# An antibody Fv against a transglycosylase SLT domain

How does an antibody hold a surface where positive and negative charges lie among leucines and tyrosines? It has to cover the nonpolar groups while leaving each charge either a partner or access to water. That is the problem posed by this site on a transglycosylase SLT domain-containing protein from Candidatus Sungbacteria.

Target sequence: MDVKEFAERTAREAGLRPDLIQNLIRCESEWKLDAKGDNGASYGILQFKAPTFALFSKKYGLEDLEIENPYHQIELASLMIRDGYIIHWKNCGKKLGLIK

Starting Fv: VH: QVQLQQSGAELVKPGASVKLSCKASGYTRYVPPAYWVKQRPGQGLEWIGEIDPKDGETNFNEKFKSKATLTVDKSSSTAYMQLSSLTSEDSAVYYCTRALTFHYWGQGTLVTVSA VL: DIQMTQSPASLSVSVGETVTITCRASENIGNQLAWYQQKQGKSPQLLVYAALLLPDGVPSRFSGSGSGTQYSLKINSLQSEDFGSYYCQHVDDDLSTFGGGTKLEIK

Here is the predicted structure of the unmutated complex.
């Protein structure tokens, strides 16, 4: 399954608007799987910071997730967004009208 | 699709205990904590507490800490709430929910405490 | 413990009007706020999460706003199916608190 289809399906399964994760990915990395931001502190399709990724992976009992895997970033982000943790994407969240 | 099926209505006497159940289906990799909510007739929603199926850890609204006991059976994806020392104040509909933001609600279980 | 003060407690309005319901937290809750609709005899349903976000299937006439300690739910062009009770909730890992509710009645 390609990454765009996975993002849409994952959003639907979490009860989110179907394009929410796709729009966030476009803003964060323009779909670049190995994007690096914040002087290397942010990585991948959804620009996770390693400590944040580890913290929420542990929170959800998904400690086998790998930050380098774009599908894992999408899975973890969908759970975080469903639970109200959109603030971890503050800049793009504001641009997309998801954060005030 | 996620579904939460709660146990049937209960008619019980003051001083008794009752155990309510909430079976979750449709979750795949992650099963979120179970949350319980009380609603008395014509009144608002009160958060009772939560239990995380990962480790059985619980958190309670202090009001309910001595009233409710929460358990979970991970293999059947079923959460339980036992209400003890029942009084007429415990007569209510009890809902179970899942996830921090309550995207999914059970149908509710009516508990009636009557002499 | 965070307390949620919801107002008004009830509102009598006509179809087509615009309604605003407010919820004030006793301290900053960082947009960890949800809104629920409950129709008579039914389970509550999520309308808004993370203060601003609508789940799939919620009509666009509903919107959430606010930050810090003050939050609002707005219903534009009220429909007949929108009457019922509305609750805000502070969403937290350890403790959650509902507001007292707002009963929205037909005028």
């Amino acid at each position: 399954m390609d990454v765009k289809e996975f993002a849409e399906r994952t959003a639907r399964e979490a009860g989110l608007r179907p394009d929410l994760i796709q729009n966030l990915i476009r803003c964060e990395s323009e779909w670049k799987l190995d994007a690096k931001g914040d002087n290397g502190a942010s990585y991948g399709i959804l620009q996770f910071k390693a400590p944040t990724f580890a913290l929420f992976s542990k929170k959800y009992g998904l400690e086998d997730l790998e930050i380098e895997n774009p599908y894992h970033q999408i899975e973890l982000a969908s759970l975080m967004i469903r639970d109200g943790y959109i603030i971890h994407w503050k800049n793009c969240g504001k641009k997309l009208g998801l954060i005030k | 699709q996620v579904q939460l099926q709660q146990s049937g209505a209960e008619l019980v006497k003051p001083g008794a205990s009752v155990k309510l159940s909430c079976k979750a289906s449709g979750y795949t990799r992650y099963v979120p904590p179970a949350y319980w909510v009380k609603q008395r007739p014509g009144q608002g929603l009160e958060w009772i507490g939560e239990i995380d199926p990962k480790d059985g850890e619980t958190n309670f609204n202090e009001k309910f800490k001595s009233k409710a006991t929460l358990t979970v059976d991970k293999s059947s994806s079923t959460a339980y709430m036992q209400l003890s020392s029942l009084t007429s104040e415990d007569s209510a509909v009890y809902y179970c929910t899942r996830a921090l933001t309550f995207h999914y609600w059970g149908q509710g279980t009516l508990v009636t405490v009557s002499a | 413990d965070i307390q949620m003060t919801q107002s008004p407690a009830s509102l009598s309005v006509s179809v087509g009007e615009t309604v605003t319901i407010t919820c004030r937290a006793s301290e900053n809750i960082g947009n960890q706020l949800a809104w629920y609709q409950q129709k008579q005899g039914k389970s509550p349903q999520l309308l808004v999460y993370a203060a601003l976000l609508l789940p799939d299937g919620v009509p666009s006439r509903f919107s959430g706003s606010g930050s810090g300690t003050q939050y609002s739910l707005k219903i534009n062009s009220l429909q007949s199916e929108d009457f019922g009770s509305y609750y805000c909730q502070h969403v937290d890992d350890d403790l959650s608190t509902f507001g007292g509710g707002t009963k929205l009645e037909i005028k």

Every structure and binding change here comes from a computed prediction of the interface, not from measurement.

Binder residues carry H: for the heavy chain or L: for the light chain, numbered sequentially along each, and residues without a prefix belong to the target. Each mutant is made from and compared with the parent sequence, the best design up to that point.

## CDR-L3 and the Arg82 patch

Q: Should I expect L:p.Asp93Glu to bind better or worse than the parent sequence?

A: Better; predicted binding improves. In CDR-L3, L:Asp93 forms a salt bridge with Lys59 and a hydrogen bond with Tyr85, and glutamate keeps the same partners. Its extra methylene may let the carboxylate reach them more comfortably. This mutant becomes the parent sequence.

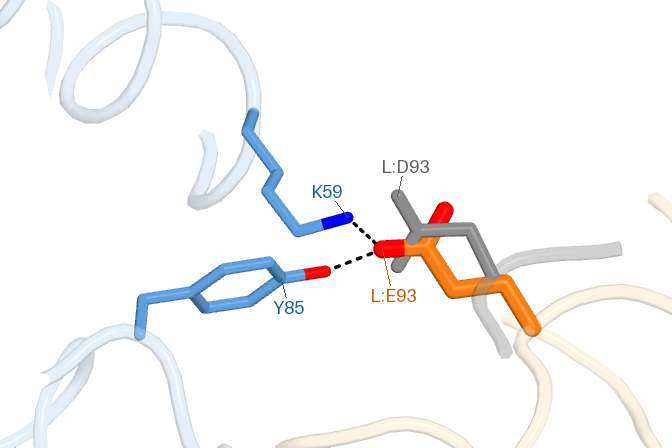
L:p.Asp93Glu beside Lys59 and Tyr85, with the old side chain gray, the new one orange and target residues blue. In every panel, a dashed line is a polar contact in that particular model; the text counts only contacts that most of the models share.

Q: How is binding affected by H:p.Thr101Asp, L:p.Tyr49Gly and L:p.Pro55Phe together?

A: Very negatively in the prediction, which yields no reliable binding geometry. In the parent, H:Thr101 of CDR-H3 hydrogen-bonds to the Arg82 backbone and rests against Asp83. The framework residue L:Tyr49 covers Leu16, Ile81 and Arg82, while L:Pro55 in CDR-L2 grazes Gly15 and Arg17. Removing the aromatic ring or placing an acid beside Asp83 could each be costly, but the effects cannot be separated.

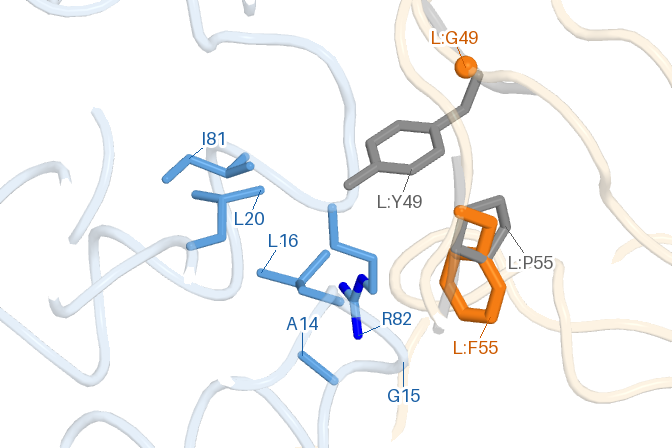
L:p.Tyr49Gly and L:p.Pro55Phe laid onto the parent's pose, near Ala14, Gly15, Leu16, Leu20, Ile81 and Arg82.

## CDR-H1, CDR-L1 and CDR-L2

Q: Is H:p.Val31Ile with L:p.Gln32Arg worth synthesizing for tighter binding?

A: No, it is predicted to bind far worse. Position H:31 in CDR-H1 has no lasting target contact with either side chain. In CDR-L1, L:Gln32 only brushes Asp83 and Gly84, whereas the arginine lies against Tyr85 and hydrogen-bonds to it. Meanwhile, a backbone hydrogen bond between H:Leu100 and Asp83 disappears. These changes do not readily explain so large a drop.

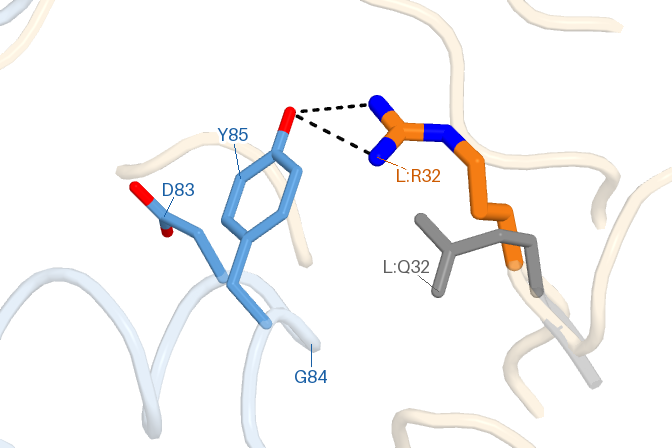
L:p.Gln32Arg with Asp83, Gly84 and Tyr85.

Q: Before I order L:p.Gln32Thr with L:p.Leu52Trp and L:p.Leu54Phe, does it bind better or worse than the parent?

A: Much worse, by prediction, and its placement on the target is uncertain. In CDR-L2, L:Leu52 normally packs against Ile99 and Lys100 at the target's C-terminal end. L:Leu54 makes only glancing contact with Arg17, as L:Gln32 does with Asp83 and Gly84. The aromatic replacements may be too bulky for this loop, though the threonine could also contribute.

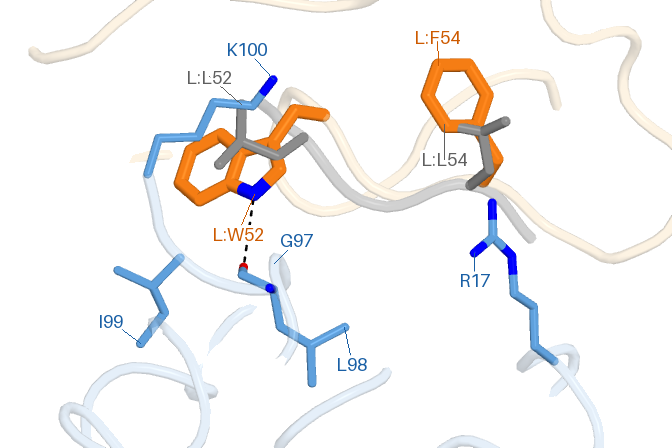
L:p.Leu52Trp and L:p.Leu54Phe near Arg17, Gly97, Leu98, Ile99 and Lys100.

Q: What does L:p.Gln32Arg alone do to binding?

A: Predicted binding falls sharply, with no dependable pose. Glutamine's light touch on Asp83 and Gly84 leaves little to lose, so the trouble more likely lies in fitting a long, charged side chain into the loop as it stands.

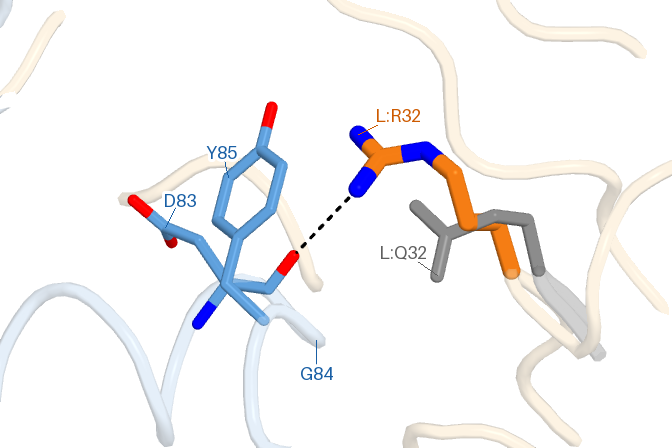
L:p.Gln32Arg on its own, beside Asp83, Gly84 and Tyr85.

Q: Would H:p.Val31Ile alone be worth making?

A: Probably not; computed binding looks unchanged. Neither valine nor the slightly larger isoleucine stays in contact with the target. Taken with the previous mutant, this points to the arginine as the cause of the drop when the two are paired. The parent keeps its valine.

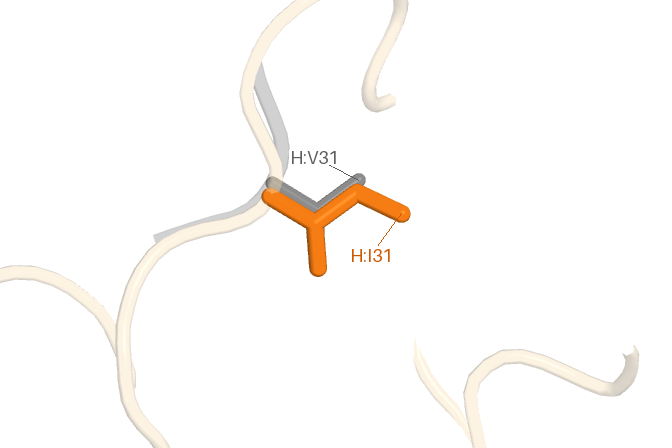
H:p.Val31Ile, with no target residue close enough to draw.

## The CDR3 loops and L:Pro55

Q: If I order L:p.Glu93Val, should I expect better or worse binding?

A: Far worse binding is expected, and the model cannot place the Fv with confidence. Valine is short and nonpolar, so it can neither pair with the charge of Lys59 nor accept a hydrogen bond from Tyr85. As the only mutation, it suggests that the interface relies heavily on this carboxylate.

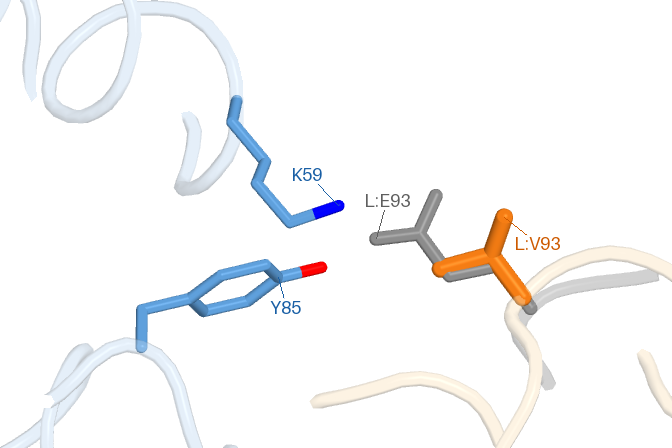
L:p.Glu93Val laid onto the parent's pose, with Lys59 and Tyr85.

Q: How does binding respond to H:p.His103Gln?

A: Very negatively, according to the model, which finds no convincing complex. H:His103 in CDR-H3 packs against Arg82. A flat imidazole ring can offer an arginine a firmer surface than a flexible glutamine does, which may be why a change between polar residues costs so much.

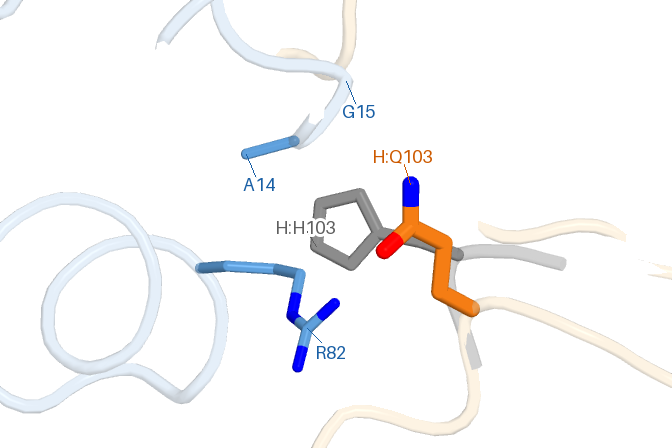
H:p.His103Gln near Ala14, Gly15 and Arg82.

Q: Is there a case for synthesizing L:p.Pro55Arg with L:p.Glu93Asn?

A: No, predicted binding is much weaker and the pose is unresolved. Asparagine can still form hydrogen bonds, but it lacks the charge that L:Glu93 presents to Lys59. The arginine replaces a proline at the edge of Gly15 and Arg17, bringing positive charge near a positive residue. Either mutation could be responsible.

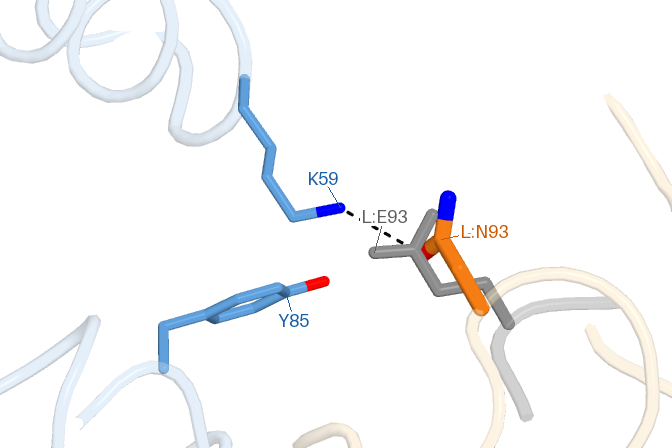
L:p.Glu93Asn with Lys59 and Tyr85.

Q: Does L:p.Pro55Met bind better or worse than the parent sequence?

A: Worse; modelled binding drops steeply, leaving no trustworthy pose. The proline's faint contact with Gly15 and Arg17 does not account for that. Its ring restricts the backbone, so it may hold CDR-L2 in shape for its neighbours. This would also fit the mutants with phenylalanine or arginine here.

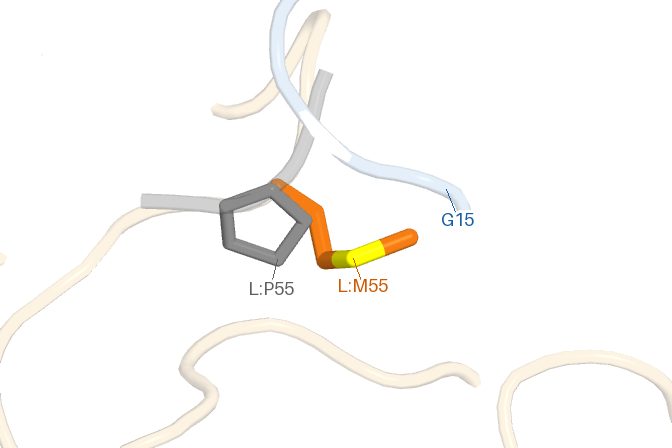
L:p.Pro55Met beside Gly15.

## The loops around Asp83 and Lys59

Q: How is binding affected by L:p.Gln32Arg together with L:p.Leu33Val?

A: Positively, the model predicts. Where glutamine only skims Asp83 and Gly84, L:Arg32 now hydrogen-bonds to the Asp83 backbone, and L:Asn31 gains a hydrogen bond to the Gly84 backbone. The backbone bond between H:Leu100 and Asp83 is lost here too, so that loss is evidently tolerable.

Position L:33 has no steady target contact before or after. Yet the arginine alone fares badly on this same parent, so the smaller valine probably lets CDR-L1 settle in a way that accommodates it. Valine alone is untested. Both mutations enter the parent sequence.

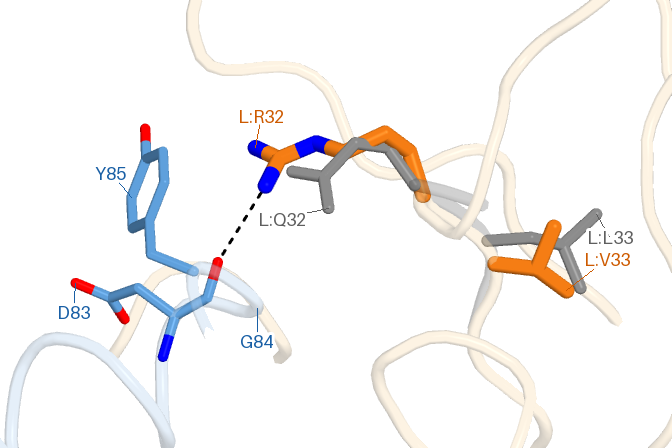
L:p.Gln32Arg and L:p.Leu33Val near Asp83, Gly84 and Tyr85.

Q: Is H:p.Pro32Thr with L:p.Glu93Arg worth synthesizing?

A: No, it probably binds far worse, and the prediction settles on no credible arrangement. Arginine reverses the charge facing Lys59, so repulsion would be expected in place of the glutamate's salt bridge. H:Pro32 in CDR-H1 only grazes Arg82, but replacing it may loosen that loop, so the charge reversal need not be the whole cause.

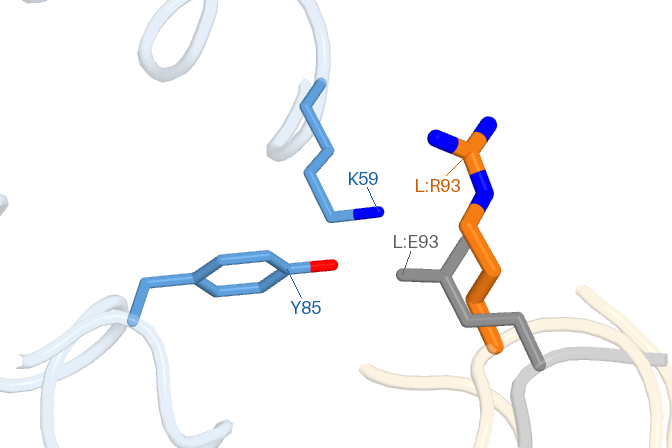
L:p.Glu93Arg laid onto the parent's pose, beside Lys59 and Tyr85.

Q: I am considering L:p.Ser96Thr. Does it bind better or worse?

A: Neither; the prediction is about the same. This CDR-L3 position makes no consistent contact with the target as serine or threonine, so the added methyl group seems to have nothing there to engage. The mutation is not carried forward.

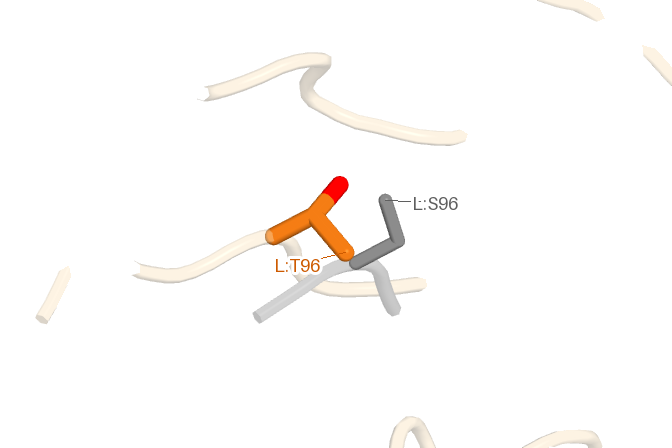
L:p.Ser96Thr, with no target residue near enough to show.

Q: What happens to binding with H:p.Lys54Arg, H:p.Ala99Gly and L:p.Asp92Ser?

A: It is predicted to improve. In CDR-H2, H:Lys54 scarcely reaches Lys59 and Gly61, while arginine, with its broad guanidinium group, hydrogen-bonds to the Lys59 backbone. Glycine at H:99 in CDR-H3 gives up alanine's packing against Arg82, and position L:92 in CDR-L3 has no steady target contact either way. The new hydrogen bond is a plausible source of the gain, but none of these mutations is tested separately. All three join the parent sequence.

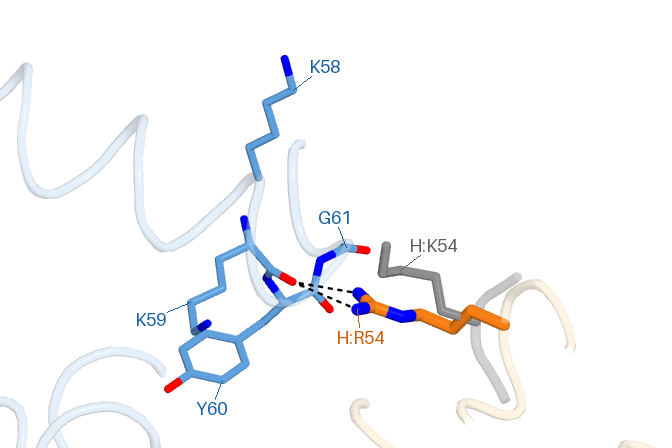
H:p.Lys54Arg with Lys58, Lys59, Tyr60 and Gly61.

## The CDR-H1 and CDR-L2 flanks

Q: For tighter binding, should I make H:p.Tyr30Ile with L:p.Glu93Val?

A: No, the computed result is much worse, without a well-defined pose. H:Tyr30 in CDR-H1 lies against Tyr60 and Leu79, a surface that isoleucine may cover less well. However, valine again removes the carboxylate facing Lys59 and Tyr85, which is very damaging by itself in an earlier parent. This mutant therefore says little about the tyrosine.

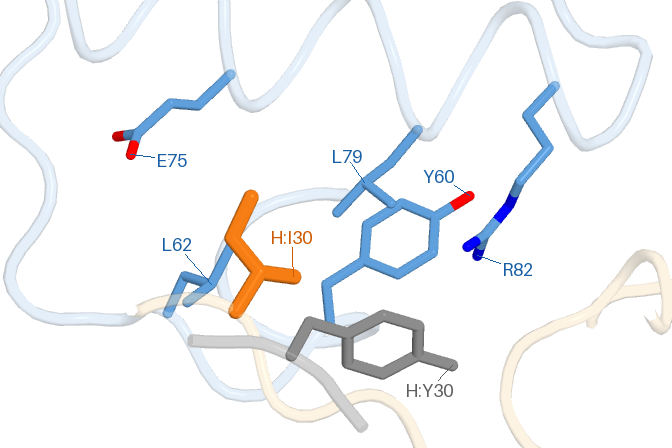
H:p.Tyr30Ile among Tyr60, Leu62, Glu75, Leu79 and Arg82.

Q: Would a mutant with L:p.Tyr49Arg, L:p.Leu52Phe and L:p.Asp56Glu bind better or worse?

A: Far worse, in the model, and the Fv shifts on the target. L:Arg49 forms a salt bridge with Asp83, but it gives up tyrosine's packing on Leu16 and Ile81 and sits against the like charge of Arg82. L:Phe52 loses leucine's hold on Leu98, Ile99 and Lys100. L:Glu56 keeps none of aspartate's contacts: the salt bridge with Arg12, the backbone hydrogen bond with Gly15 and the packing on Pro18.

The heavy chain moves too. H:Tyr30 leaves Leu79 for Gly61 and Leu62, H:Pro33 meets Lys59, H:Arg54 loses its bond to the Lys59 backbone and H:Leu100 leaves Asp83. The new contacts apparently cannot repay these losses, though no single mutation can be blamed.

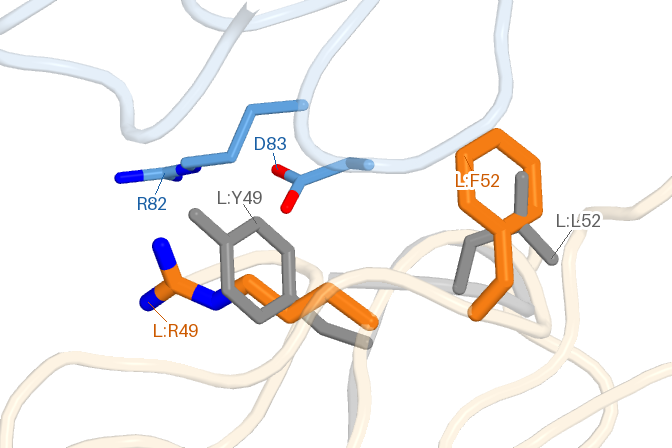
L:p.Tyr49Arg and L:p.Leu52Phe with Arg82 and Asp83, the old binder laid onto the new pose.

Q: How is binding affected by H:p.Arg29Trp?

A: Negatively, and by a large predicted margin. H:Arg29 in CDR-H1 packs on Leu62 and forms salt bridges with Asp64 and Glu75. Tryptophan packs on Leu62, Glu75 and Leu79 and hydrogen-bonds to Glu13, as H:Thr28 now does, but it cannot balance the acids' charge. H:Arg54 also switches from the backbone of Lys59 to that of Gly61, while L:Asn31 and L:Arg32 lose their bonds to Gly84 and Asp83. This acidic patch appears to need a positive partner more than extra packing.

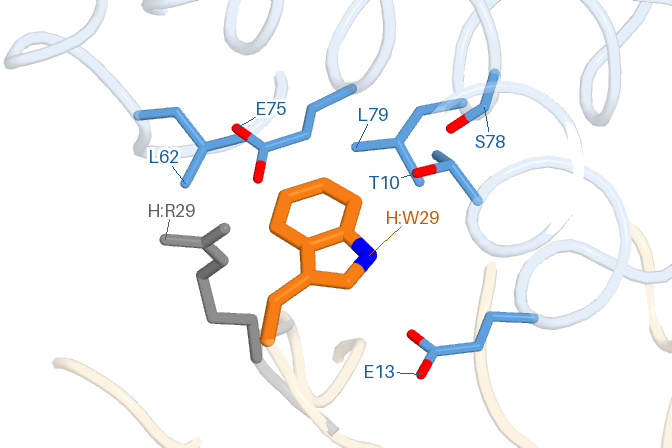
H:p.Arg29Trp near Thr10, Glu13, Leu62, Glu75, Ser78 and Leu79, the old binder laid onto the new pose.

Q: Is L:p.Asp56Ile with L:p.Glu93Met worth synthesizing?

A: No, it is expected to bind far worse, and no pose emerges with confidence. Each mutation trades an acid for a nonpolar side chain. Isoleucine cannot replace the salt bridge from L:Asp56 to Arg12, and methionine, though similar to glutamate in length, offers Lys59 no charge. Their separate costs are unknown.

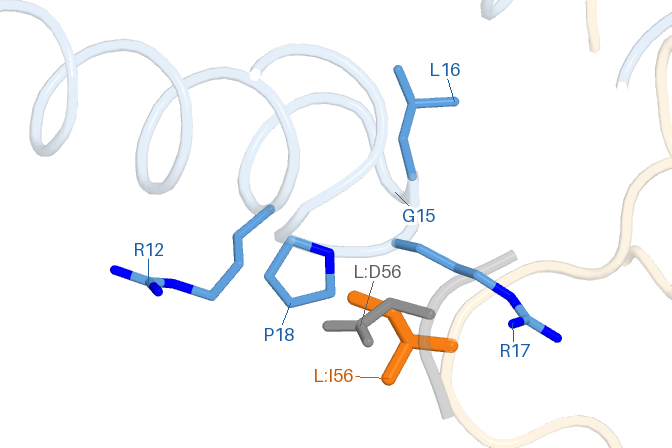
L:p.Asp56Ile near Arg12, Gly15, Leu16, Arg17 and Pro18.

## What this target wants from a binder

The best design carries H:p.Lys54Arg, H:p.Ala99Gly, L:p.Gln32Arg, L:p.Leu33Val, L:p.Asp92Ser and L:p.Asp93Glu. It is predicted to bind far better than the starting Fv, with a confidently modelled interface.

Its sequence: VH: QVQLQQSGAELVKPGASVKLSCKASGYTRYVPPAYWVKQRPGQGLEWIGEIDPRDGETNFNEKFKSKATLTVDKSSSTAYMQLSSLTSEDSAVYYCTRGLTFHYWGQGTLVTVSA VL: DIQMTQSPASLSVSVGETVTITCRASENIGNRVAWYQQKQGKSPQLLVYAALLLPDGVPSRFSGSGSGTQYSLKINSLQSEDFGSYYCQHVSEDLSTFGGGTKLEIK

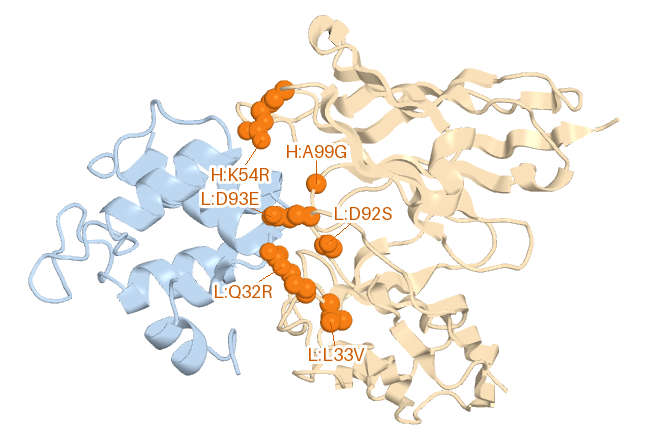
The whole final complex, with the target pale blue, the binder pale orange and side chains that differ from the start as orange spheres.

The predictions favor complementary charges around the site. The clearest cases are an acid at L:93 for Lys59 and Tyr85, preferably glutamate, and arginine at H:29 for Asp64 and Glu75. L:Asp56 pairs with Arg12, though it is only ever changed alongside other residues.

For packing, they favor keeping the ring of H:His103 against Arg82. The best design also retains L:Tyr49 on Leu16, Ile81 and Arg82, H:Tyr30 on Tyr60 and Leu79, H:Leu100 on Asp83, and L:Leu52 and L:Leu53 on the C-terminal tail, none of them tested alone. The target's backbone offers further holds: Lys59 for H:Arg54, Gly84 for L:Asn31, and Asp83 for L:Arg32 when L:Val33 accompanies it.

The predictions argue against trading salt bridges for nonpolar bulk, replacing L:Pro55, or introducing L:Arg32 by itself. Conservative swaps at H:31 and L:96 change little, but other residues with little or no target contact, such as L:Pro55 and L:Val33, seem to matter by positioning the loops that meet the target.